Substitutions in a minibinder against a Vibrio PoNe immunity protein

The target is the PoNe immunity protein domain-containing protein from Vibrio sp. Of14-4, possibly a single domain of it.

Target sequence: FPKSYQHLYNAIKTGPLEPSKKEREESIKAYLRGWYKGMKDCYWYGRHKRPVANFFGYWSLEAAMVTLLFNLDDSSYNHLPYYPKDWVEEARKQGFDKSLSKDKLPPINIAFPETPCPVTGLWQSNLTSNVISLKEGETMPGPIQDDNETAYFWVSQTS

Starting minibinder: SKRRVMLRLLLFFVRFLKIIMKLNGDDVDAKDLLAVLLKFEKVMDKFAKDGDIDKELRYKIGDKDYTITFTVRKGDDGKFSMSFRFRID

Predicted structure:
């Protein structure tokens, strides 16, 4: 991997040697600082094929995903170039700010339209921000607004 | 809009990563997570260029095979529709 990806790799380590939240935050900060410099260095080997016109070639979406996965405090790096601060803020408003430790993650359930609900709780489709309450055995809602490719994700137990 | 679709894609991939970590615990390693993160970038690049997606991604993580299917279409009314299918074997 390019040198810049080493910081990303260090930020996502799991298991017995996993870094602390502070260590993950510092690794993401280092990744963002080196990301623009790494783009310039990449031009040596056909990295010029990375389109300048590619709207998302300048955004570090990986930094956003890692920040959300591990619920990092981004206050020390959310001002850096290519960090999509507004997307992270919106994701946190939608409840993606919870820790990724396996002991604190909600149960993982996915259900498709018009199939039986597998677990009682609050559910959210991939297409809306709305949360709905369903009981185990209830039929999941149909496709949303003419979209037959809807999926529903379990969010939490009911209150 | 394309911005709303891209946010939905981001949220789906974050949720998928949470699912992988929940199901595999200590058996998932950083290389597996990095592979998902980098593939997400490619999916976003394709959507930005083409305005649609029809793609299947497969991952072997631990003793499980994961299949994700992404479909994003712009309908005749100008609205985007998205379909995410997730299967574990």
């Amino acid at each position: 991997f390019p040198k810049s990806y080493q910081h990303l790799y260090n930020a996502i380590k799991t298991g017995p040697l996993e870094p602390s939240k502070k260590e993950r935050e510092e690794s993401i900060k280092a990744y963002l600082r080196g990301w623009y410099k790494g783009m310039k260095d990449c031009y040596w080997y056909g990295r010029h094929k990375r389109p300048v016109a590619n709207f998302f070639g300048y955004w570090s979406l990986e930094a956003a995903m890692v920040t959300l996965l591990f619920n990092l405090d981004d206050s020390s790096y959310n001002h850096l170039p290519y960090y999509p601060k507004d997307w992270v803020e919106e994701a946190r408003k939608q409840g993606f700010d919870k820790s990724l430790s396996k002991d604190k993650l909600p149960p993982i359930n996915i259900a498709f339209p018009e199939t039986p609900c597998p677990v009682t709780g609050l559910w959210q489709s991939n297409l809306t921000s709305n949360v709905i309450s369903l009981k185990e055995g209830e039929t999941m809602p149909g496709p949303i607004q003419d979209d037959n490719e809807t999926a529903y994700f379990w969010v939490s137990q009911t209150s | 809009s394309k911005r709303r679709v891209m946010l939905r894609l981001l949220l789906f991939f974050v949720r998928f990563l949470k699912i992988i970590m929940k199901l595999n615990g200590d058996d998932v390693d950083a290389k597996d997570l990095l592979a998902v993160l980098l593939k997400f970038e490619k999916v976003m690049d394709k959507f930005a260029k083409d305005g649609d997606i029809d793609k299947e991604l497969r991952y072997k993580i631990g003793d499980k095979d994961y299949t994700i299917t992404f479909t994003v279409r712009k309908g005749d009314d100008g609205k985007f529709s998205m379909s995410f299918r997730f299967r574990i074997d």

All structures and binding outcomes here are computed, not measured.

Trial 1. The verdict on L10I, V14F and K18N is much weaker predicted binding than the starting design, our first baseline. In the binder's first helix, Leu10 touches target Met65 and Trp87, Val14 touches Met65, Leu68 and Phe96, and Lys18 reaches Leu69, Leu100 and Leu105. The variant has no reliable pose. Phenylalanine may crowd this hydrophobic surface, or the short, polar asparagine may leave it uncovered.

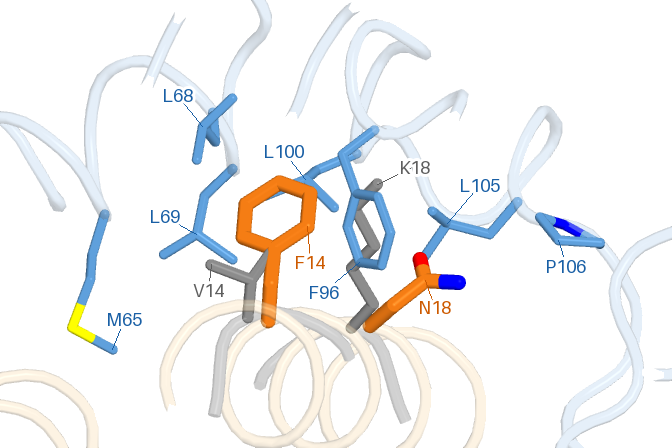
K18N and V14F overlaid on the baseline pose near target Met65, Leu69 and Phe96, with old side chains gray, new ones orange and target residues blue. These views use one predicted model apiece and draw its polar contacts as dashes; the text follows the consensus of the predictions, so the two can differ.

Trial 2. With R3Y and I19S present, the binder's modelled hold loosens. In the first helix, Arg3 forms a salt bridge with target Asp86 and leans on Trp87, while Ile19 meets target Ile108 and Ile110. The variant's placement is uncertain, and either the lost charge or the lost hydrophobic bulk could be responsible.

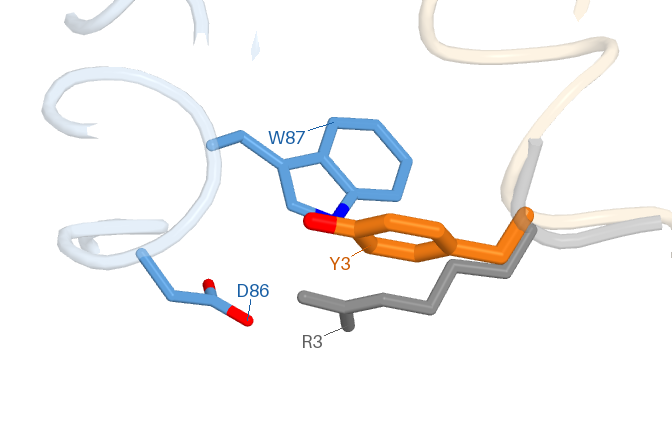
R3Y overlaid on the baseline pose beside target Asp86 and Trp87.

Trial 3. It would seem that L11Y with K49A leaves predicted affinity far lower. Binder Leu11 nestles against target Ala91 and Phe96, whereas Lys49, in the second helix, only grazes target Asn54. No convincing complex emerges, but a larger, hydroxyl-bearing ring at that nonpolar contact is the likelier problem.

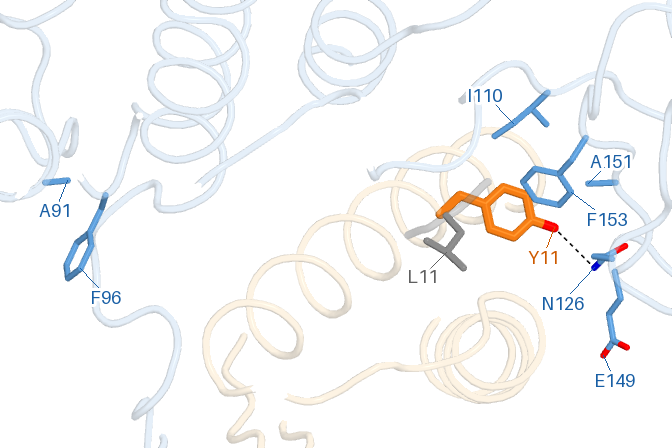
L11Y shown with target Ala91, Phe96 and Phe153.

Trial 4. Incorporating F12L and F40K is expected to reduce affinity sharply. Binder Phe12 rests on target Phe153, and Phe40, in the second helix, covers target Leu61 and Met65. The variant does not dock reliably. Both rings are gone, and placing a charged lysine against hydrophobic residues is plausibly the greater cost.

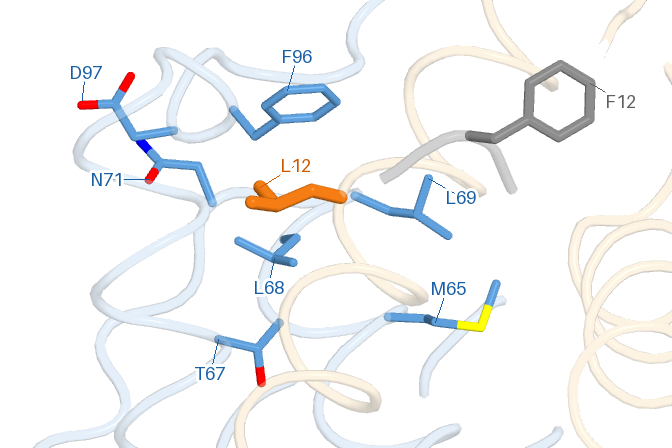
F12L overlaid on the baseline pose, with target Met65, Leu68 and Phe96 drawn.

Trial 5. After K18F and E41Q, predicted affinity is higher. Binder Lys18 lay against target Leu69, Leu100 and Leu105; Phe18 meets Leu105, Pro106 and Ile110, nonpolar partners that suit a ring. In the second helix, Glu41 sat close to the like charge of target Glu62. Neutral Gln41 removes that repulsion, touches Leu61 and Glu62, and hydrogen bonds to the backbone of Trp59 and Leu61. The pose also shifts, bringing binder Arg15 into a hydrogen bond with the backbone of target Trp154. Either substitution could drive the gain, and both enter the baseline.

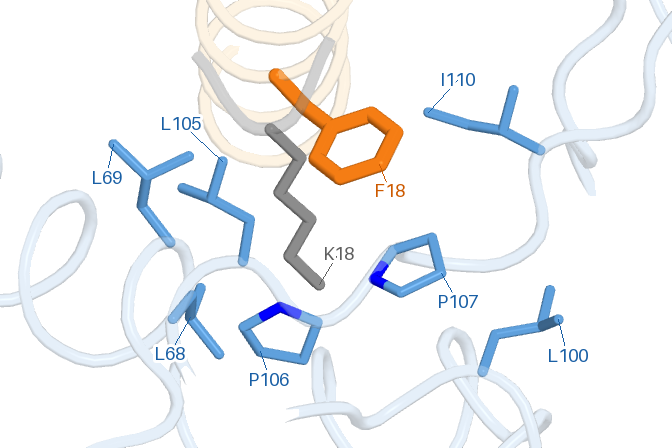
K18F shown with target Leu69, Leu105, Pro106 and Ile110.

Trial 6. Predicted affinity for the K31R and L34G variant goes down steeply. Binder Lys31 hardly reaches target Tyr9, but Leu34 sits against Leu8, Tyr9 and Ile12 on a target helix. No dependable pose results. Glycine is the natural suspect, since it removes that side chain and tends to destabilize helices.

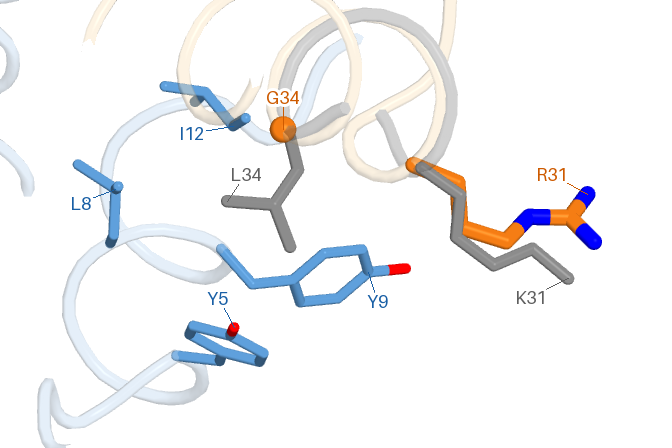
L34G and K31R overlaid on the baseline pose beside target Leu8, Tyr9 and Ile12.

Trial 7. The verdict on A30W with F40L is greatly reduced binding in the model. In the second helix, binder Ala30 lies against target Tyr9 and Lys13, and Phe40 against Met65. The new contacts cannot be trusted, but tryptophan may not fit where a methyl group did, and leucine may cover Met65 less well.

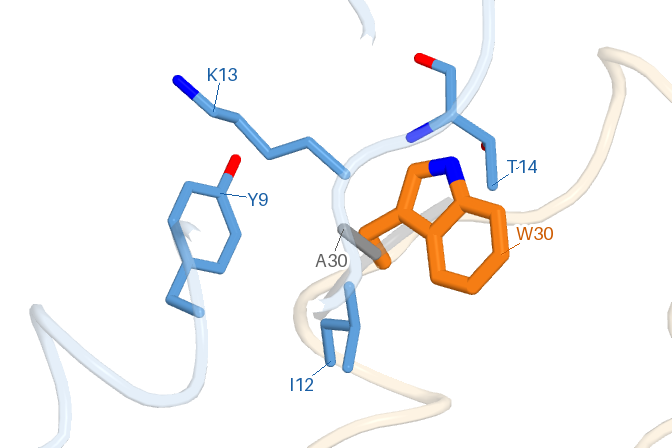
A30W overlaid on the baseline pose near target Tyr9, Ile12 and Lys13.

Trial 8. Provided F12N and R85E are present, the predicted hold loosens greatly. Binder Phe12 contacts target Phe153, and Arg85, on the third strand, lies along target Leu127 and Thr128. With the pose unresolved, the cause could be the missing aromatic contact or the shorter, oppositely charged glutamate.

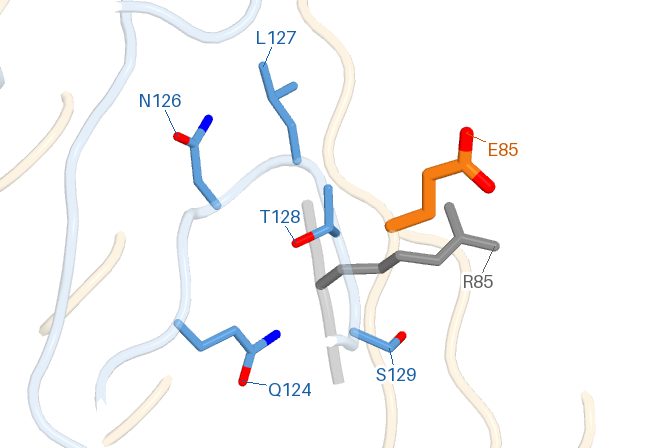
R85E overlaid on the baseline pose near target Leu127 and Thr128.

Trial 9. It would seem that R15P with D45Y leaves computed affinity much lower. Binder Arg15 leans on target Phe153 and hydrogen bonds to the Trp154 backbone, while Asp45 just brushes target Gly57. No credible pose is found. Proline cannot donate that bond and probably disrupts the first helix too.

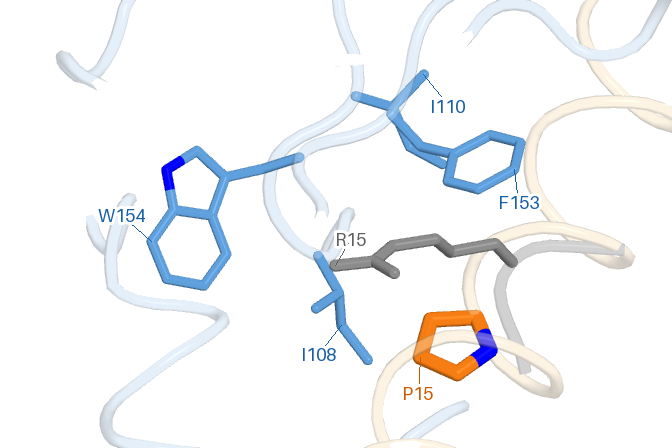
R15P overlaid on the baseline pose near target Phe153 and Trp154.

Trial 10. Incorporating L10I and F18I is predicted to cut affinity severely. Binder Leu10 contacts target Ala64, Met65 and Leu68, and Phe18 contacts Leu105, Pro106 and Ile110. The variant lacks a settled pose. Both sites stay hydrophobic, so shape probably matters: isoleucine branches close to the backbone and reaches less far than phenylalanine.

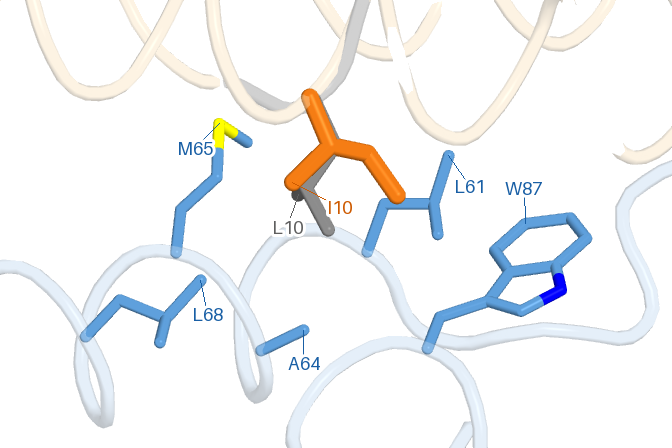
L10I overlaid on the baseline pose among target Ala64, Met65 and Leu68.

Trial 11. After L7S and M44F, expected affinity is far lower. Binder Leu7 lies against target Glu90 and Ala91, and Met44 against target Leu61. The binder's position becomes uncertain. Serine may leave a gap beside the first helix, or a rigid ring may fit poorly where flexible methionine sat in the second.

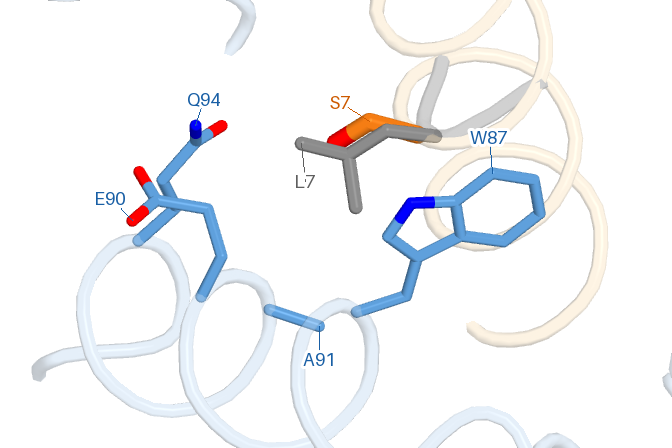
L7S overlaid on the baseline pose near target Trp87, Glu90 and Ala91.

Trial 12. Predicted affinity for the F12N, L23A and Q41G variant drops heavily. Binder Leu23 scarcely meets target Glu149, so the likelier losses are Phe12 against target Phe153 and Gln41's hydrogen bonds to the backbone of target Trp59 and Leu61. There is no trustworthy pose to tell these apart.

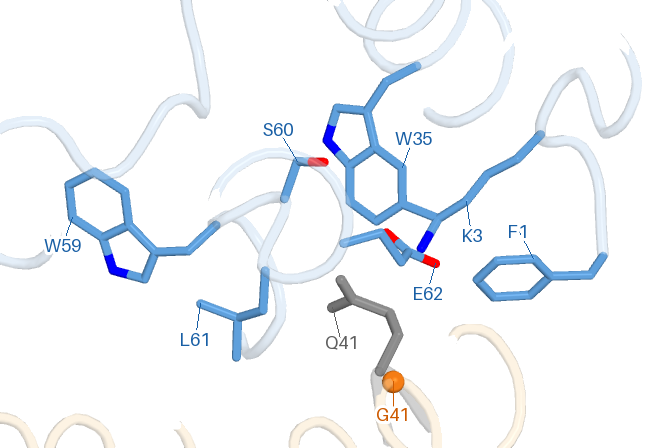
Q41G overlaid on the baseline pose beside target Trp59, Leu61 and Glu62.

Trial 13. The verdict on L37T with D45E is much poorer predicted binding. In the second helix, binder Leu37 spans target Ile12, Met65 and Val66, while Asp45 only skims Gly57. The complex is poorly defined, but a small, polar threonine at that hydrophobic junction looks costlier than exchanging one peripheral acid for another.

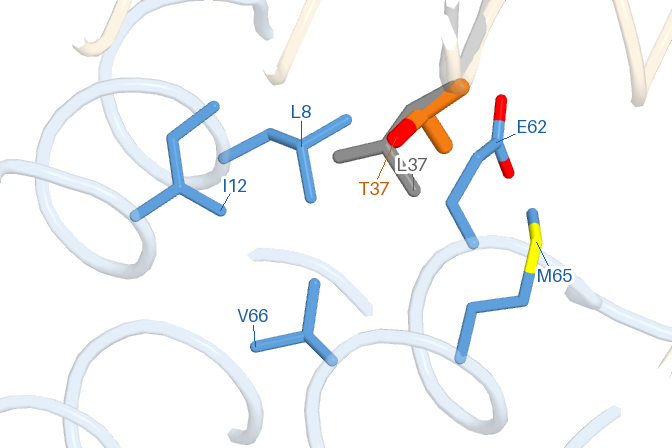
L37T overlaid on the baseline pose among target Ile12, Met65 and Val66.

Trial 14. With L38Y, M44I and R87F present, the computed hold loosens. Each binder position keeps its target partner: 38 on Tyr5, 44 on Leu61, and 87, in the third strand, on Leu127. Elsewhere some contacts form and others disappear, including binder Phe13 with target Met65. The contacts do not clearly explain the decline.

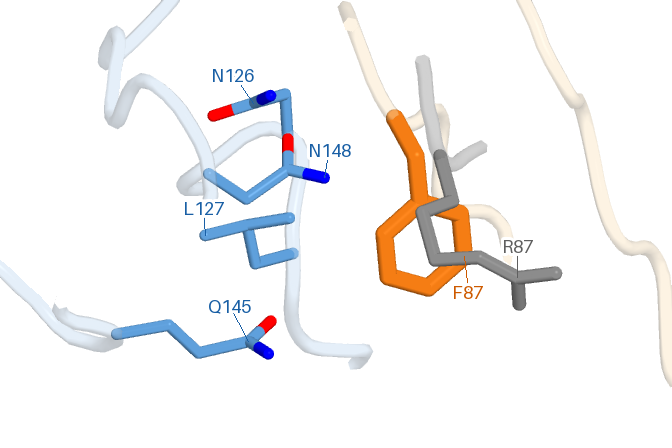
R87F shown with target Asn126 and Leu127.

Trial 15. It would seem that L10F, L38I and A48V together leave predicted affinity higher. Binder Phe10 keeps leucine's contacts with target Ala64, Met65 and Leu68 and extends to Leu61 and Trp87, suggesting that the ring fills this hydrophobic site more fully. Ile38 stays on target Tyr5. Val48 reaches target Phe56 and Gly57, where alanine had no consistent partner. The credit cannot be divided, and all three join the baseline.

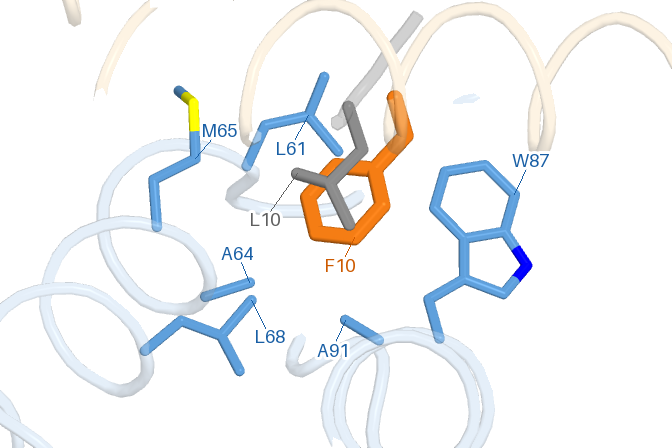
L10F among target Leu61, Ala64, Met65, Leu68 and Trp87.

Trial 16. Incorporating L37R and Q41F lowers modelled affinity considerably. Binder Leu37 touched target Ile12, Glu62 and Met65, but Arg37 retains only Met65. Phe41 lies against target Tyr58, Leu61, Glu62 and Met65, yet cannot make glutamine's hydrogen bonds to the target backbone. The extra packing apparently fails to repay those bonds, the charge in a nonpolar site, or both.

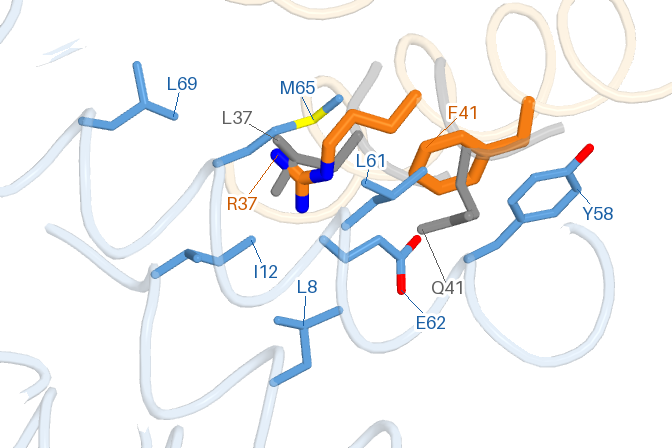
Q41F and L37R shown with target Ile12, Tyr58, Leu61, Glu62 and Met65.

Trial 17. After L34W and L37Y, predicted affinity is much lower. Binder Leu34 is surrounded by target Phe1, Tyr5, Leu8, Tyr9 and Ile12, and Leu37 sits one helical turn away against Ile12, Glu62 and Met65. No firm pose emerges. Two large rings may overfill the space that the leucines occupy.

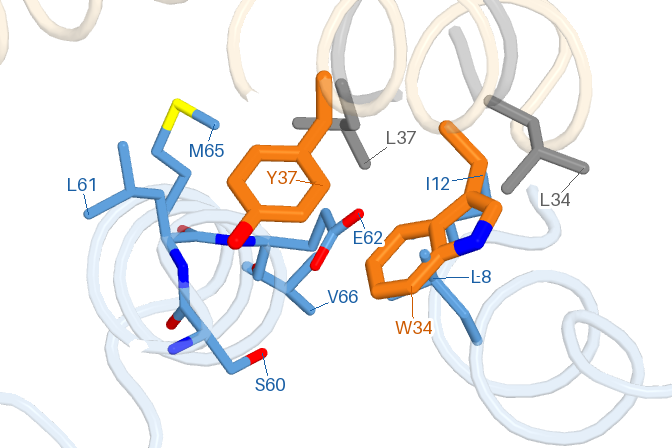
L34W and L37Y overlaid on the baseline pose near target Leu8, Ile12 and Met65.

Trial 18. Predicted affinity for the R3Y and K49E variant goes up, and both substitutions are kept. Binder Arg3 by now only grazes target Asp86 and Trp87, whereas Tyr3 rests on Trp87 and hydrogen bonds to it. Glu49 just brushes target Pro51, where lysine had no lasting contact. Tyrosine is the likelier contributor, though it is not tested alone. Its poorer showing in trial 2 may reflect I19S, or the salt bridge that Arg3 still made there.

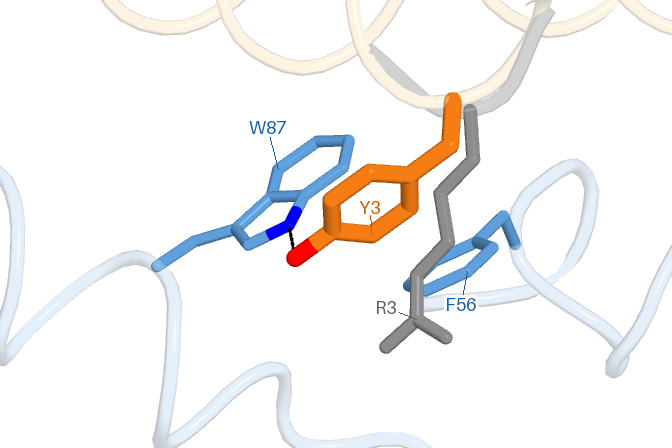
R3Y near target Phe56 and Trp87, with the previous binder overlaid on the new pose.

The best design is the one from trial 18. It carries R3Y, L10F, K18F, L38I, E41Q, A48V and K49E, has a confidently modelled interface, and is predicted to bind far better than the start.

Final minibinder: SKYRVMLRLFLFFVRFLFIIMKLNGDDVDAKDLLAVLIKFQKVMDKFVEDGDIDKELRYKIGDKDYTITFTVRKGDDGKFSMSFRFRID

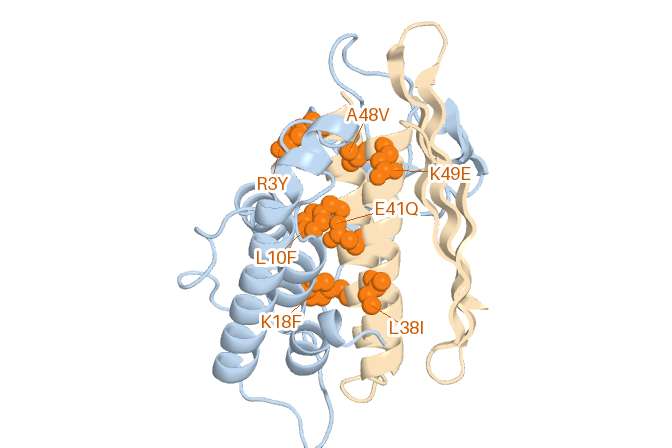
The final complex, with the target pale blue, the binder pale orange and side chains that differ from the start as orange spheres.

For this target, the predictions favor two binder helices covering a largely hydrophobic surface, although every trial combines substitutions and so single preferences remain inferences. On the first helix, they favor Phe10 against target Leu61, Ala64, Met65, Leu68 and Trp87, and Phe18, which ends up against Leu68, Leu69, Phe96 and Leu100. Tyr3 suits target Trp87. Aliphatic side chains are worth keeping at binder positions 7, 11 and 14, as are Phe12 and Arg15.

On the second helix, they favor a small Ala30, leucines at 34 and 37 around target Ile12, and Phe40 and Met44 over target Met65 and Leu61. Binder position 41 seems to need a neutral side chain, such as glutamine, that can hydrogen bond to the target backbone.

They argue against an acid beside target Glu62, proline or glycine within the contact helices, and polar or charged replacements at binder positions 37 and 40. Bulk helps only selectively: phenylalanine at 10 and 18 accompanies predicted gains, while isoleucine there, or large rings at 11, 14, 30, 34 and 37, accompany predicted losses.